Stepwise edits to a nanobody against a DNA methyltransferase

The target is a site-specific DNA-methyltransferase (adenine-specific) from Bacillota.

Target sequence: MSEQVTTIQQALWNSANVLRSKMDANEYKNYTLGIIFYKFLSDQLLEKTCDLMGEDFVDLNQAQALYEETYYDEEDGEDLLNELRYTYSYTIHPDFTFTKFMEKINDNNFMLEELAQGFRDIERSHPDFENLFEDVDLMSRRLGPTPQKRNQTITAVMKELAGLNFAKNADLLGDAYEFLLGQFASESGKKAGEFYTPQPVSELMTRIAIQGKEDKLGLTAYDPTMGFRVIIVIEANSYVNIRSSRLLPKFKTQKINSWCAA

Starting nanobody, numbered sequentially along the chain: QVQLVESGGGLVRPGGSLRLSCAASGSDRSIYRMGWYRQAPGKQRELVARIRRRGTTKYADSVKGRFTISRDNAKNAVYLQMNSLKPEDTAVYYCNAYLFPSRENEYWGQGTQVTVSS

The predicted pose of the binder on its target:
Amino acid sequence: MSEQVTTIQQALWNSANVLRSKMDANEYKNYTLGIIFYKFLSDQLLEKTCDLMGEDFVDLNQAQALYEETYYDEEDGEDLLNELRYTYSYTIHPDFTFTKFMEKINDNNFMLEELAQGFRDIERSHPDFENLFEDVDLMSRRLGPTPQKRNQTITAVMKELAGLNFAKNADLLGDAYEFLLGQFASESGKKAGEFYTPQPVSELMTRIAIQGKEDKLGLTAYDPTMGFRVIIVIEANSYVNIRSSRLLPKFKTQKINSWCAA
Amino acid sequence: QVQLVESGGGLVRPGGSLRLSCAASGSDRSIYRMGWYRQAPGKQRELVARIRRRGTTKYADSVKGRFTISRDNAKNAVYLQMNSLKPEDTAVYYCNAYLFPSRENEYWGQGTQVTVSS
């Protein structure tokens, strides 16, 4: 019950406030979710680096330093990247982690194009991730009339999201999706159950959730304490049925079993 | 399949010095991290010092300034120079090695006794 659990709604609300005067709810939701998701992928990779190297995870700055050290190590760097690609199907260059971006923001050296490159690097990592960030147009004039203003706008959003701690709350990403989908439905007049997560996001979340457990996926699905509850969907028509393990554990387990036929 | 062979332990008077050595065999590359732990009778094993392949070190507060860890990457060997020894340093000292990925690749030596006594 870290501050991260109680601040997720405040972080999302503050991010929306940065964007609300510039775009409608459907649009600012896409930016907020995209950036949260990028932060999640970045933080997850840093935590895994600590695990692979046998080091305790203390905080993101120390994990970043370890990742940089190992990435450039002549003997372990390539092996680290191979393990990360095997585990997650993506990697993020040490200069493009969310943690590194926050360092650059604090030093007034962040360039929005670097985040855009980070998005493209993840999308190119696997055919299933193509267009993963297509709804997040970092070059849109809605973010600002000049590149400098767009950089400032995205920096403001990133600052509001920087305090989220996925390491202490595995369900934080799912909570963010549920909150934003509810806000989108309320503002558009649609019911929350009429929305779904894009398939590339669902596929990547599934790969992350089954890391190292591919031969035991069915057993994980029967575990009433399943550690993931966000989108575990191979096909889009299953999103509604498994959107939260806390709410529908038996229903989710049944759907996961039908999905694990691979 | 790494094996660690320790040497250098023994009996020494307070204020004296010892140098522990540990050599690893069975690895075809430099080991990511090597170090020394110690266990006194009735106490839990504790870190003394460790050193990564690139030279980053960590020391227990109780030994800072008195002990120096170093390593020879080509030989997969780690050394602990122990100066100004105190009776409180009396323990079995264990060599430790981690390879990538560390989850199933941690190795321990058999231990060498260090006794600091008048």
């Amino acid at each position: 019950m870290s501050e991260q659990v109680t601040t997720i709604q405040q972080a999302l609300w503050n991010s929306a406030n940065v964007l609300r005067s510039k775009m409608d709810a459907n649009e600012y939701k896409n930016y907020t979710l995209g950036i949260i998701f990028y932060k999640f992928l970045s933080d997850q990779l840093l935590e895994k680096t600590c695990d692979l190297m046998g080091e305790d995870f203390v905080d993101l700055n120390q994990a970043q330093a370890l990742y940089e050290e190992t990435y450039y190590d002549e003997e372990d760097g390539e092996d680290l990247l191979n393990e990360l690609r095997y585990t997650y199907s993506y990697t993020i260059h040490p200069d493009f982690t969310f943690t590194k971006f926050m360092e650059k923001i604090n030093d007034n050296n962040f360039m929005l194009e670097e985040l855009a490159q980070g998005f493209r690097d993840i999308e190119r990592s696997h055919p299933d991730f193509e267009n993963l960030f297509e709804d997040v147009d970092l070059m849109s004039r809605r973010l600002g009339p000049t590149p400098q203003k767009r950089n400032q706008t995205i920096t403001a959003v990133m600052k509001e999201l920087a305090g989220l701690n996925f390491a202490k709350n595995a369900d934080l990403l799912g909570d963010a999706y549920e909150f934003l989908l509810g806000q989108f439905a309320s503002e558009s007049g649609k019911k929350a159950g009429e929305f779904y997560t894009p398939q590339p996001v669902s596929e990547l979340m599934t790969r992350i959730a089954i890391q190292g457990k591919e031969d035991k996926l069915g057993l994980t699905a029967y575990d009433p304490t399943m550690g993931f509850r966000v989108i575990i969907v191979i096909e889009a028509n299953s999103y509604v049925n498994i959107r939260s393990s806390r709410l529908l554990p038996k229903f989710k387990t049944q759907k996961i079993n039908s999905w694990c036929a691979a | 399949q790494v094996q660690l062979v320790e040497s250098g332990g023994g009996l020494v008077r307070p204020g004296g010095s010892l140098r522990l050595s540990c050599a690893a065999s069975g690895s075809d590359r430099s080991i990511y991290r090597m170090g020394w732990y110690r266990q006194a009778p009735g106490k839990q094993r504790e870190l003394v010092a460790r050193i990564r392949r690139r030279g980053t070190t960590k020391y227990a507060d109780s030994v800072k300034g008195r002990f120096t860890i170093s390593r020879d990457n080509a030989k997969n060997a780690v050394y602990l120079q122990m100066n100004s020894l105190k009776p409180e340093d009396t323990a079995v000292y264990y060599c430790n090695a981690y390879l990538f990925p560390s989850r199933e690749n941690e190795y321990w030596g058999q231990g060498t006794q260090v006794t600091v006594s008048s």

All structures and outcomes described here are computed predictions for the binding interface, not measurements.

Step 1 applies R33→T + R54→G + S102→E to the starting design, the first parent sequence. Binder R33, in CDR1, forms a salt bridge with target E55 and a hydrogen bond to the backbone of target G54. R54, in CDR2, rests against target D73, and S102, in CDR3, has no stable partner. With these edits in place, the binder is predicted to bind worse. No reliable pose emerges, so the loss of R33's polar contacts is only a likely cause.

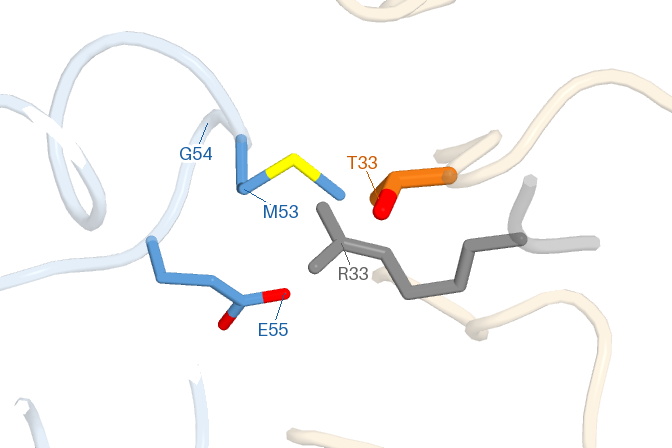
Binder R33→T near target M53, G54 and E55, with the old side chain gray, the new one orange and target residues blue. Here and below, any dashes link polar atoms that lie close in one sampled model; the text follows the consensus of the predictions, so the two can differ.

Step 2 tests Y32→H + R53→K. Binder Y32 lies against target M53 and hydrogen-bonds to E55, while binder R53 pairs with target E75 and D76. The predicted result is an improvement, and this variant becomes the parent sequence. H32 keeps the tyrosine's contacts and adds a hydrogen bond to the target M53 backbone. K53 keeps both salt bridges and adds one to target D73. Elsewhere, binder R29 and R52 gain packing against target E75 and L66, respectively. Lysine may fit this acidic cluster better, although the two edits cannot be separated.

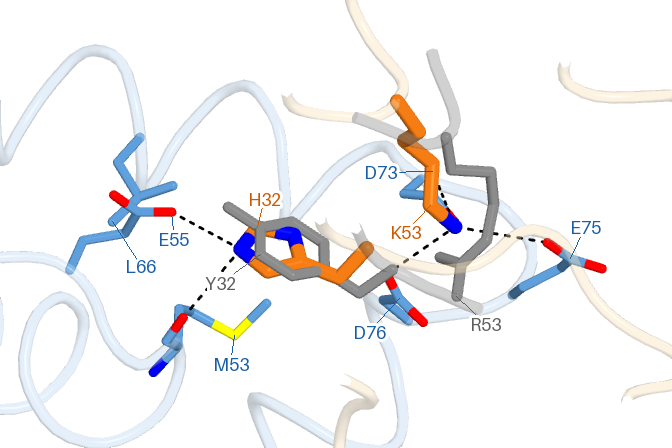
Binder R53→K + Y32→H with target M53, E55, L66, D73, E75 and D76.

Step 3 makes R33→I + Y98→F. Binder R33 engages target G54 and E55. Y98, in CDR3, lies on target M53 and G54 and hydrogen-bonds to the backbone of L52 and G54. Introduced together, the edits severely compromise predicted affinity and are dropped. The binder cannot be placed with confidence. Isoleucine, like threonine, cannot form a salt bridge, which again suggests a need for R33.

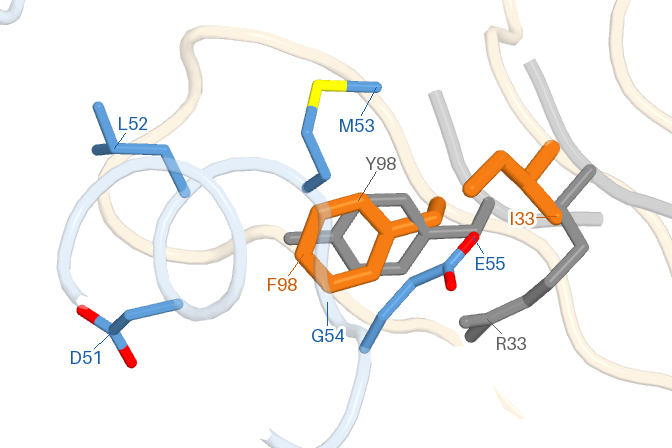
Binder Y98→F + R33→I beside target D51, L52, M53, G54 and E55.

Step 4 introduces R54→M + F100→L. Binder R54 now touches target E69, and F100, in CDR3, sits among the target's helical residues L52, M53, D76, D79, L80 and E83. Modelled binding is reduced, so the parent sequence stays. M54 still touches target E69, but L100 loses target L52, L80 and E83, and binder P101 loses target D79. Leucine probably fills this patch less completely than the aromatic ring.

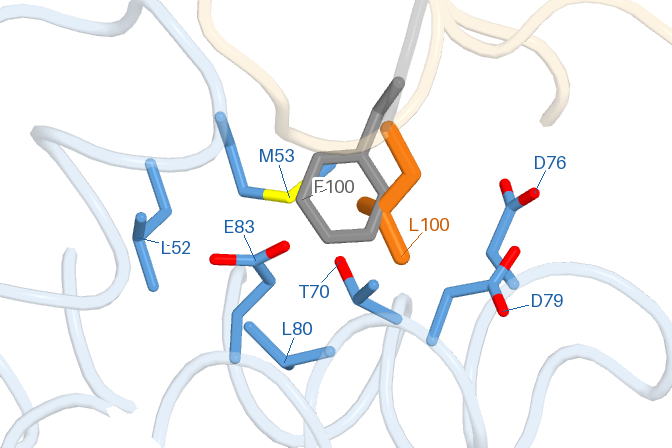
Binder F100→L among target L52, M53, T70, D76, D79, L80 and E83.

Step 5 combines R33→A + S102→L, replacing the arginine that holds target G54 and E55 and a serine with no lasting contact. The calculation suggests much poorer binding, and neither edit is kept. The pose is uncertain, but alanine could supply neither the reach nor the charge of arginine.

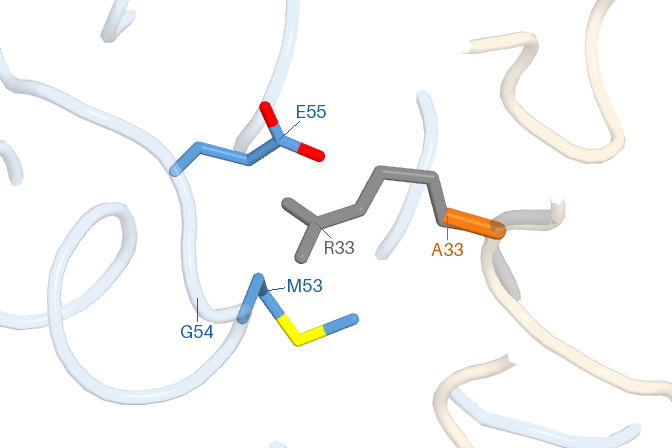
Binder R33→A, overlaid on the parent's pose, with target M53, G54 and E55.

Step 6 tests R29→Y + R52→L. Binder R29 forms salt bridges with target D76 and D79 and also contacts E75. Binder R52 bridges target E55 and E69 and leans on L66. With these edits, the binder is expected to bind far worse, and the parent sequence is retained. No dependable pose is found. Removing two positive charges that face acidic residues is a plausible cause.

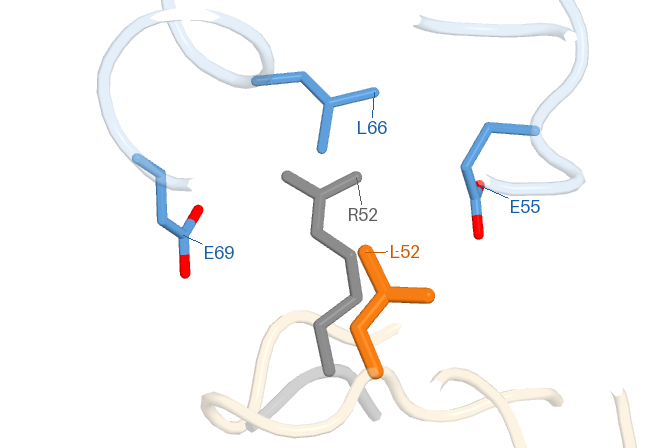
Binder R52→L with target E55, L66 and E69.

Step 7 makes R33→G + K58→V + Y98→F. Binder R33 and Y98 together cover the target stretch from L52 to E55, while K58, in CDR2, only grazes target D56. The prediction is a large setback, and the variant is discarded. Without a trustworthy pose the cause is open, though the result fits the earlier replacements of R33.

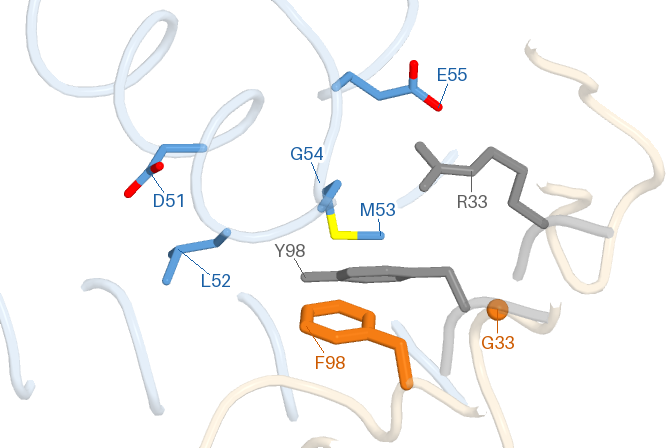
Binder Y98→F + R33→G beside target D51, L52, M53, G54 and E55.

Step 8 applies R33→D + R54→N + Y98→K, altering the same two partners of target L52 to E55 and the arginine that touches target E69. Computed affinity is heavily compromised, and the edits are set aside. The binding mode is unresolved. Aspartate would be expected to repel target E55, and lysine may be a poor substitute for a ring lying on target M53.

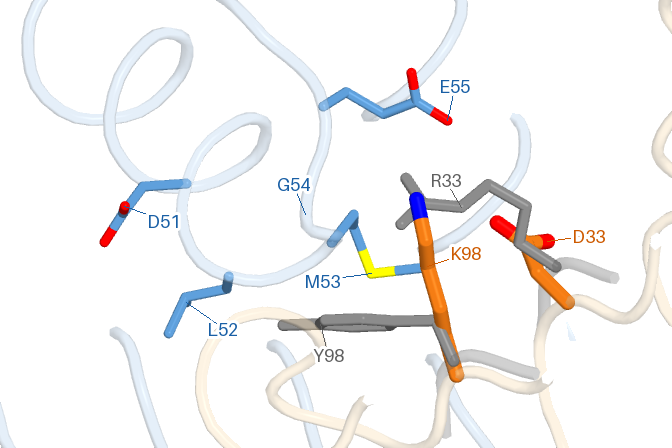
Binder Y98→K + R33→D beside target D51, L52, M53, G54 and E55.

Step 9 introduces S30→Y + K53→E + Y98→F. Binder S30 makes a backbone hydrogen bond to target E75, K53 pairs with target D73, E75 and D76, and Y98 contacts target L52 to G54. Predicted binding is sharply reduced, leaving the parent sequence in place. No convincing pose results. A glutamate facing three target carboxylates is the likeliest problem, although a bulky tyrosine at position 30 could contribute.

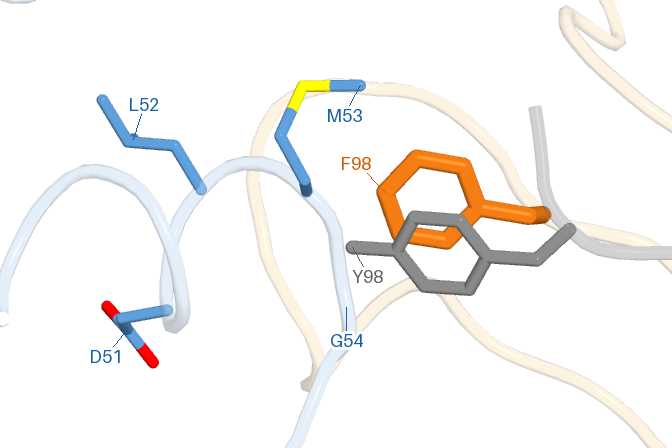
Binder Y98→F near target D51, L52, M53 and G54.

Step 10 pairs R54→S + Y98→F. Binder R54 rests on target E69, and Y98 provides both packing and hydrogen bonds to the target backbone. The calculation suggests better binding, and this becomes the parent sequence. S54 stays against target E69 and adds a hydrogen bond to it. F98 gives up the hydrogen bonds but still covers target M53 and G54. The tyrosine hydroxyl thus appears dispensable, and the earlier setbacks involving Y98→F probably arise from the accompanying edits.

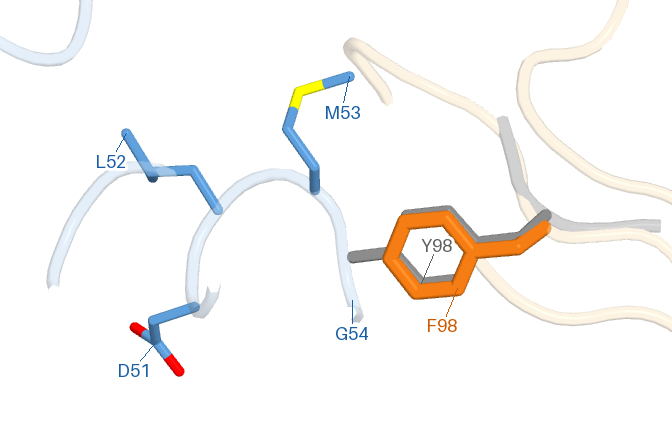
Binder Y98→F with target D51, L52, M53 and G54.

Step 11 tests D28→E + R50→N + R52→Q. Binder D28 brushes target E75. In CDR2, R50 and R52 both form salt bridges with target E55, and R52 also reaches target E69 and L66. The edited binder is predicted to bind far worse and is not kept. E28 remains peripheral, N50 has no stable partner, and Q52 makes only a hydrogen bond to target E55. The hydrogen bond to the target M53 backbone passes from binder H32 to R33. Neutral amides apparently cannot replace the charge pairing around target E55.

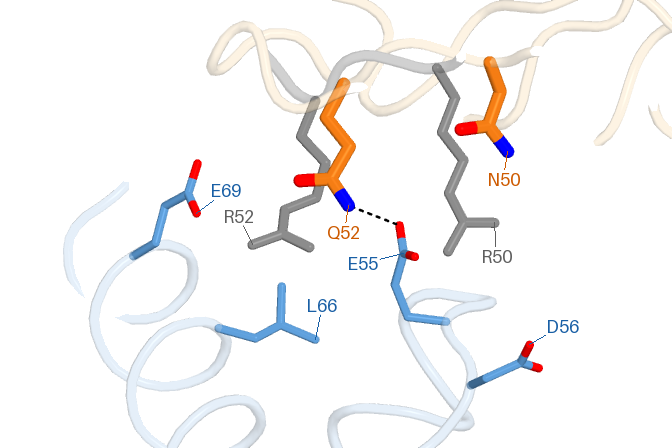
Binder R52→Q + R50→N with target E55, D56, L66 and E69.

Step 12 makes D28→S + K58→L, at binder residues that only skim target E75 and D56, respectively. The change is predicted to be about neutral, and the parent sequence stands. S28 remains marginal and L58 makes no steady contact, so these charges at the rim seem to matter little.

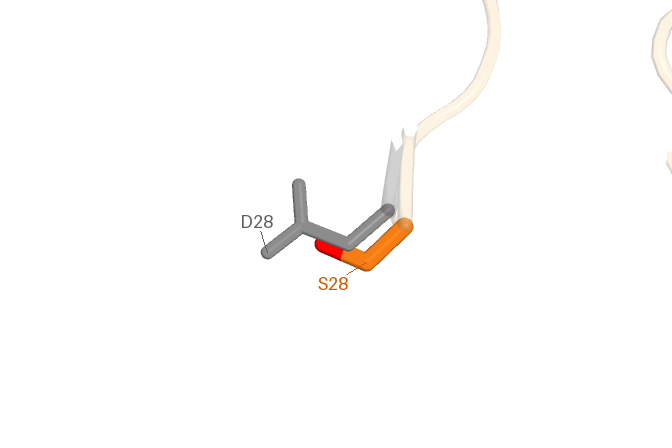
Binder D28→S, with no target residue close enough to be drawn.

Step 13 applies R29→Y + R50→H + F100→A. Binder R29 engages target E75, D76 and D79, R50 pairs with target E55, and F100 fills the helical patch. Modelled affinity is compromised, and the edits are dropped. Y29 and H50 hardly reach the target, and A100 retains only target M53. Binder R52 shifts its packing from target L66 to E55. Binder P101 gains target L52 and L80, which may partly offset the lost ring and salt bridges.

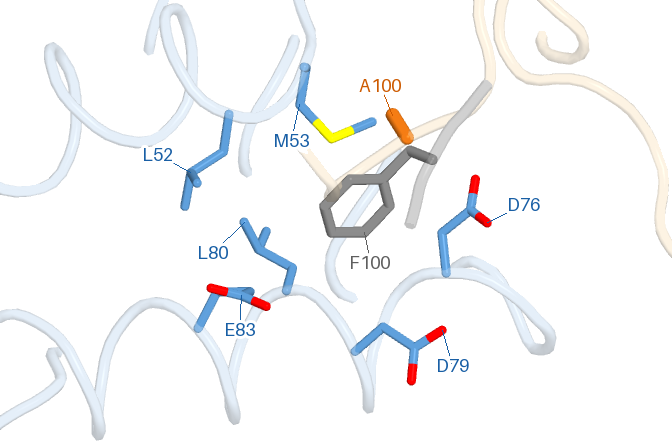
Binder F100→A among target L52, M53, D76, D79, L80 and E83.

Step 14 introduces S54→K + K58→L + S102→G. Binder S54 hydrogen-bonds to target E69, K58 grazes target D56, and S102 has no stable partner. Predicted binding is improved, and all three edits are carried forward. K54 lies against target E69 and D73 and forms a salt bridge with D73. L58 has no steady contact, and G102 just reaches target E83. Binder S30 gains contacts with target E75 and D76 as R29 loses them, and R52 adds packing on target E55. The new salt bridge is a plausible source of the gain, but no variant isolates it.

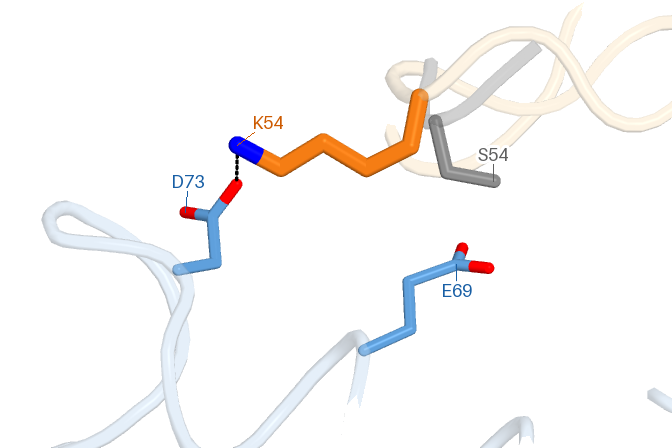
Binder S54→K with target E69 and D73.

The best design overall comes from step 14 and carries Y32→H + R53→K + R54→K + K58→L + Y98→F + S102→G relative to the start. It is predicted to bind far better than the starting nanobody, and its interface is modelled with confidence.

Final sequence: QVQLVESGGGLVRPGGSLRLSCAASGSDRSIHRMGWYRQAPGKQRELVARIRKKGTTLYADSVKGRFTISRDNAKNAVYLQMNSLKPEDTAVYYCNAFLFPGRENEYWGQGTQVTVSS

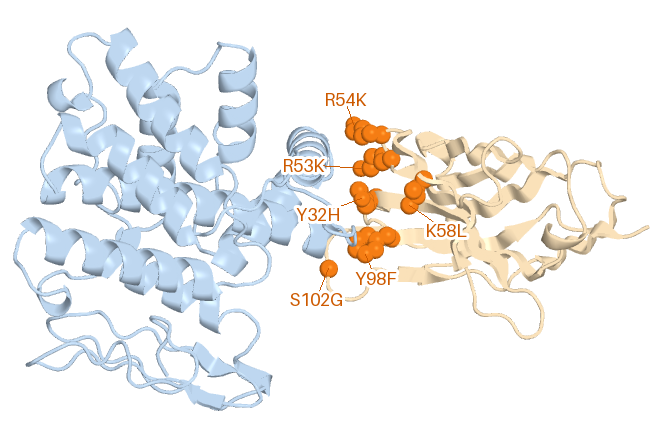
The whole final complex, with the target pale blue, the binder pale orange and side chains that differ from the start as orange spheres.

The predictions favor a binder that meets this acidic surface with long, positively charged side chains. Binder R33, R50 and R52 surround target E55, K53 faces target D73, E75 and D76, and K54 lies against target E69 and D73. Position 54 is more permissive, since serine also appears in an improved design. Aromatic rings are favored around target M53: histidine at 32, phenylalanine at 98, where the hydroxyl seems unnecessary, and phenylalanine at 100, which extends to target L80 and E83. Binder S30 and P101 add supporting contacts, while positions 28, 58 and 102 appear tolerant. Although every edit is tested in combination, the predictions argue against replacing R33, neutralizing R50 and R52, placing acidic residues at 33 or 53, and shrinking F100.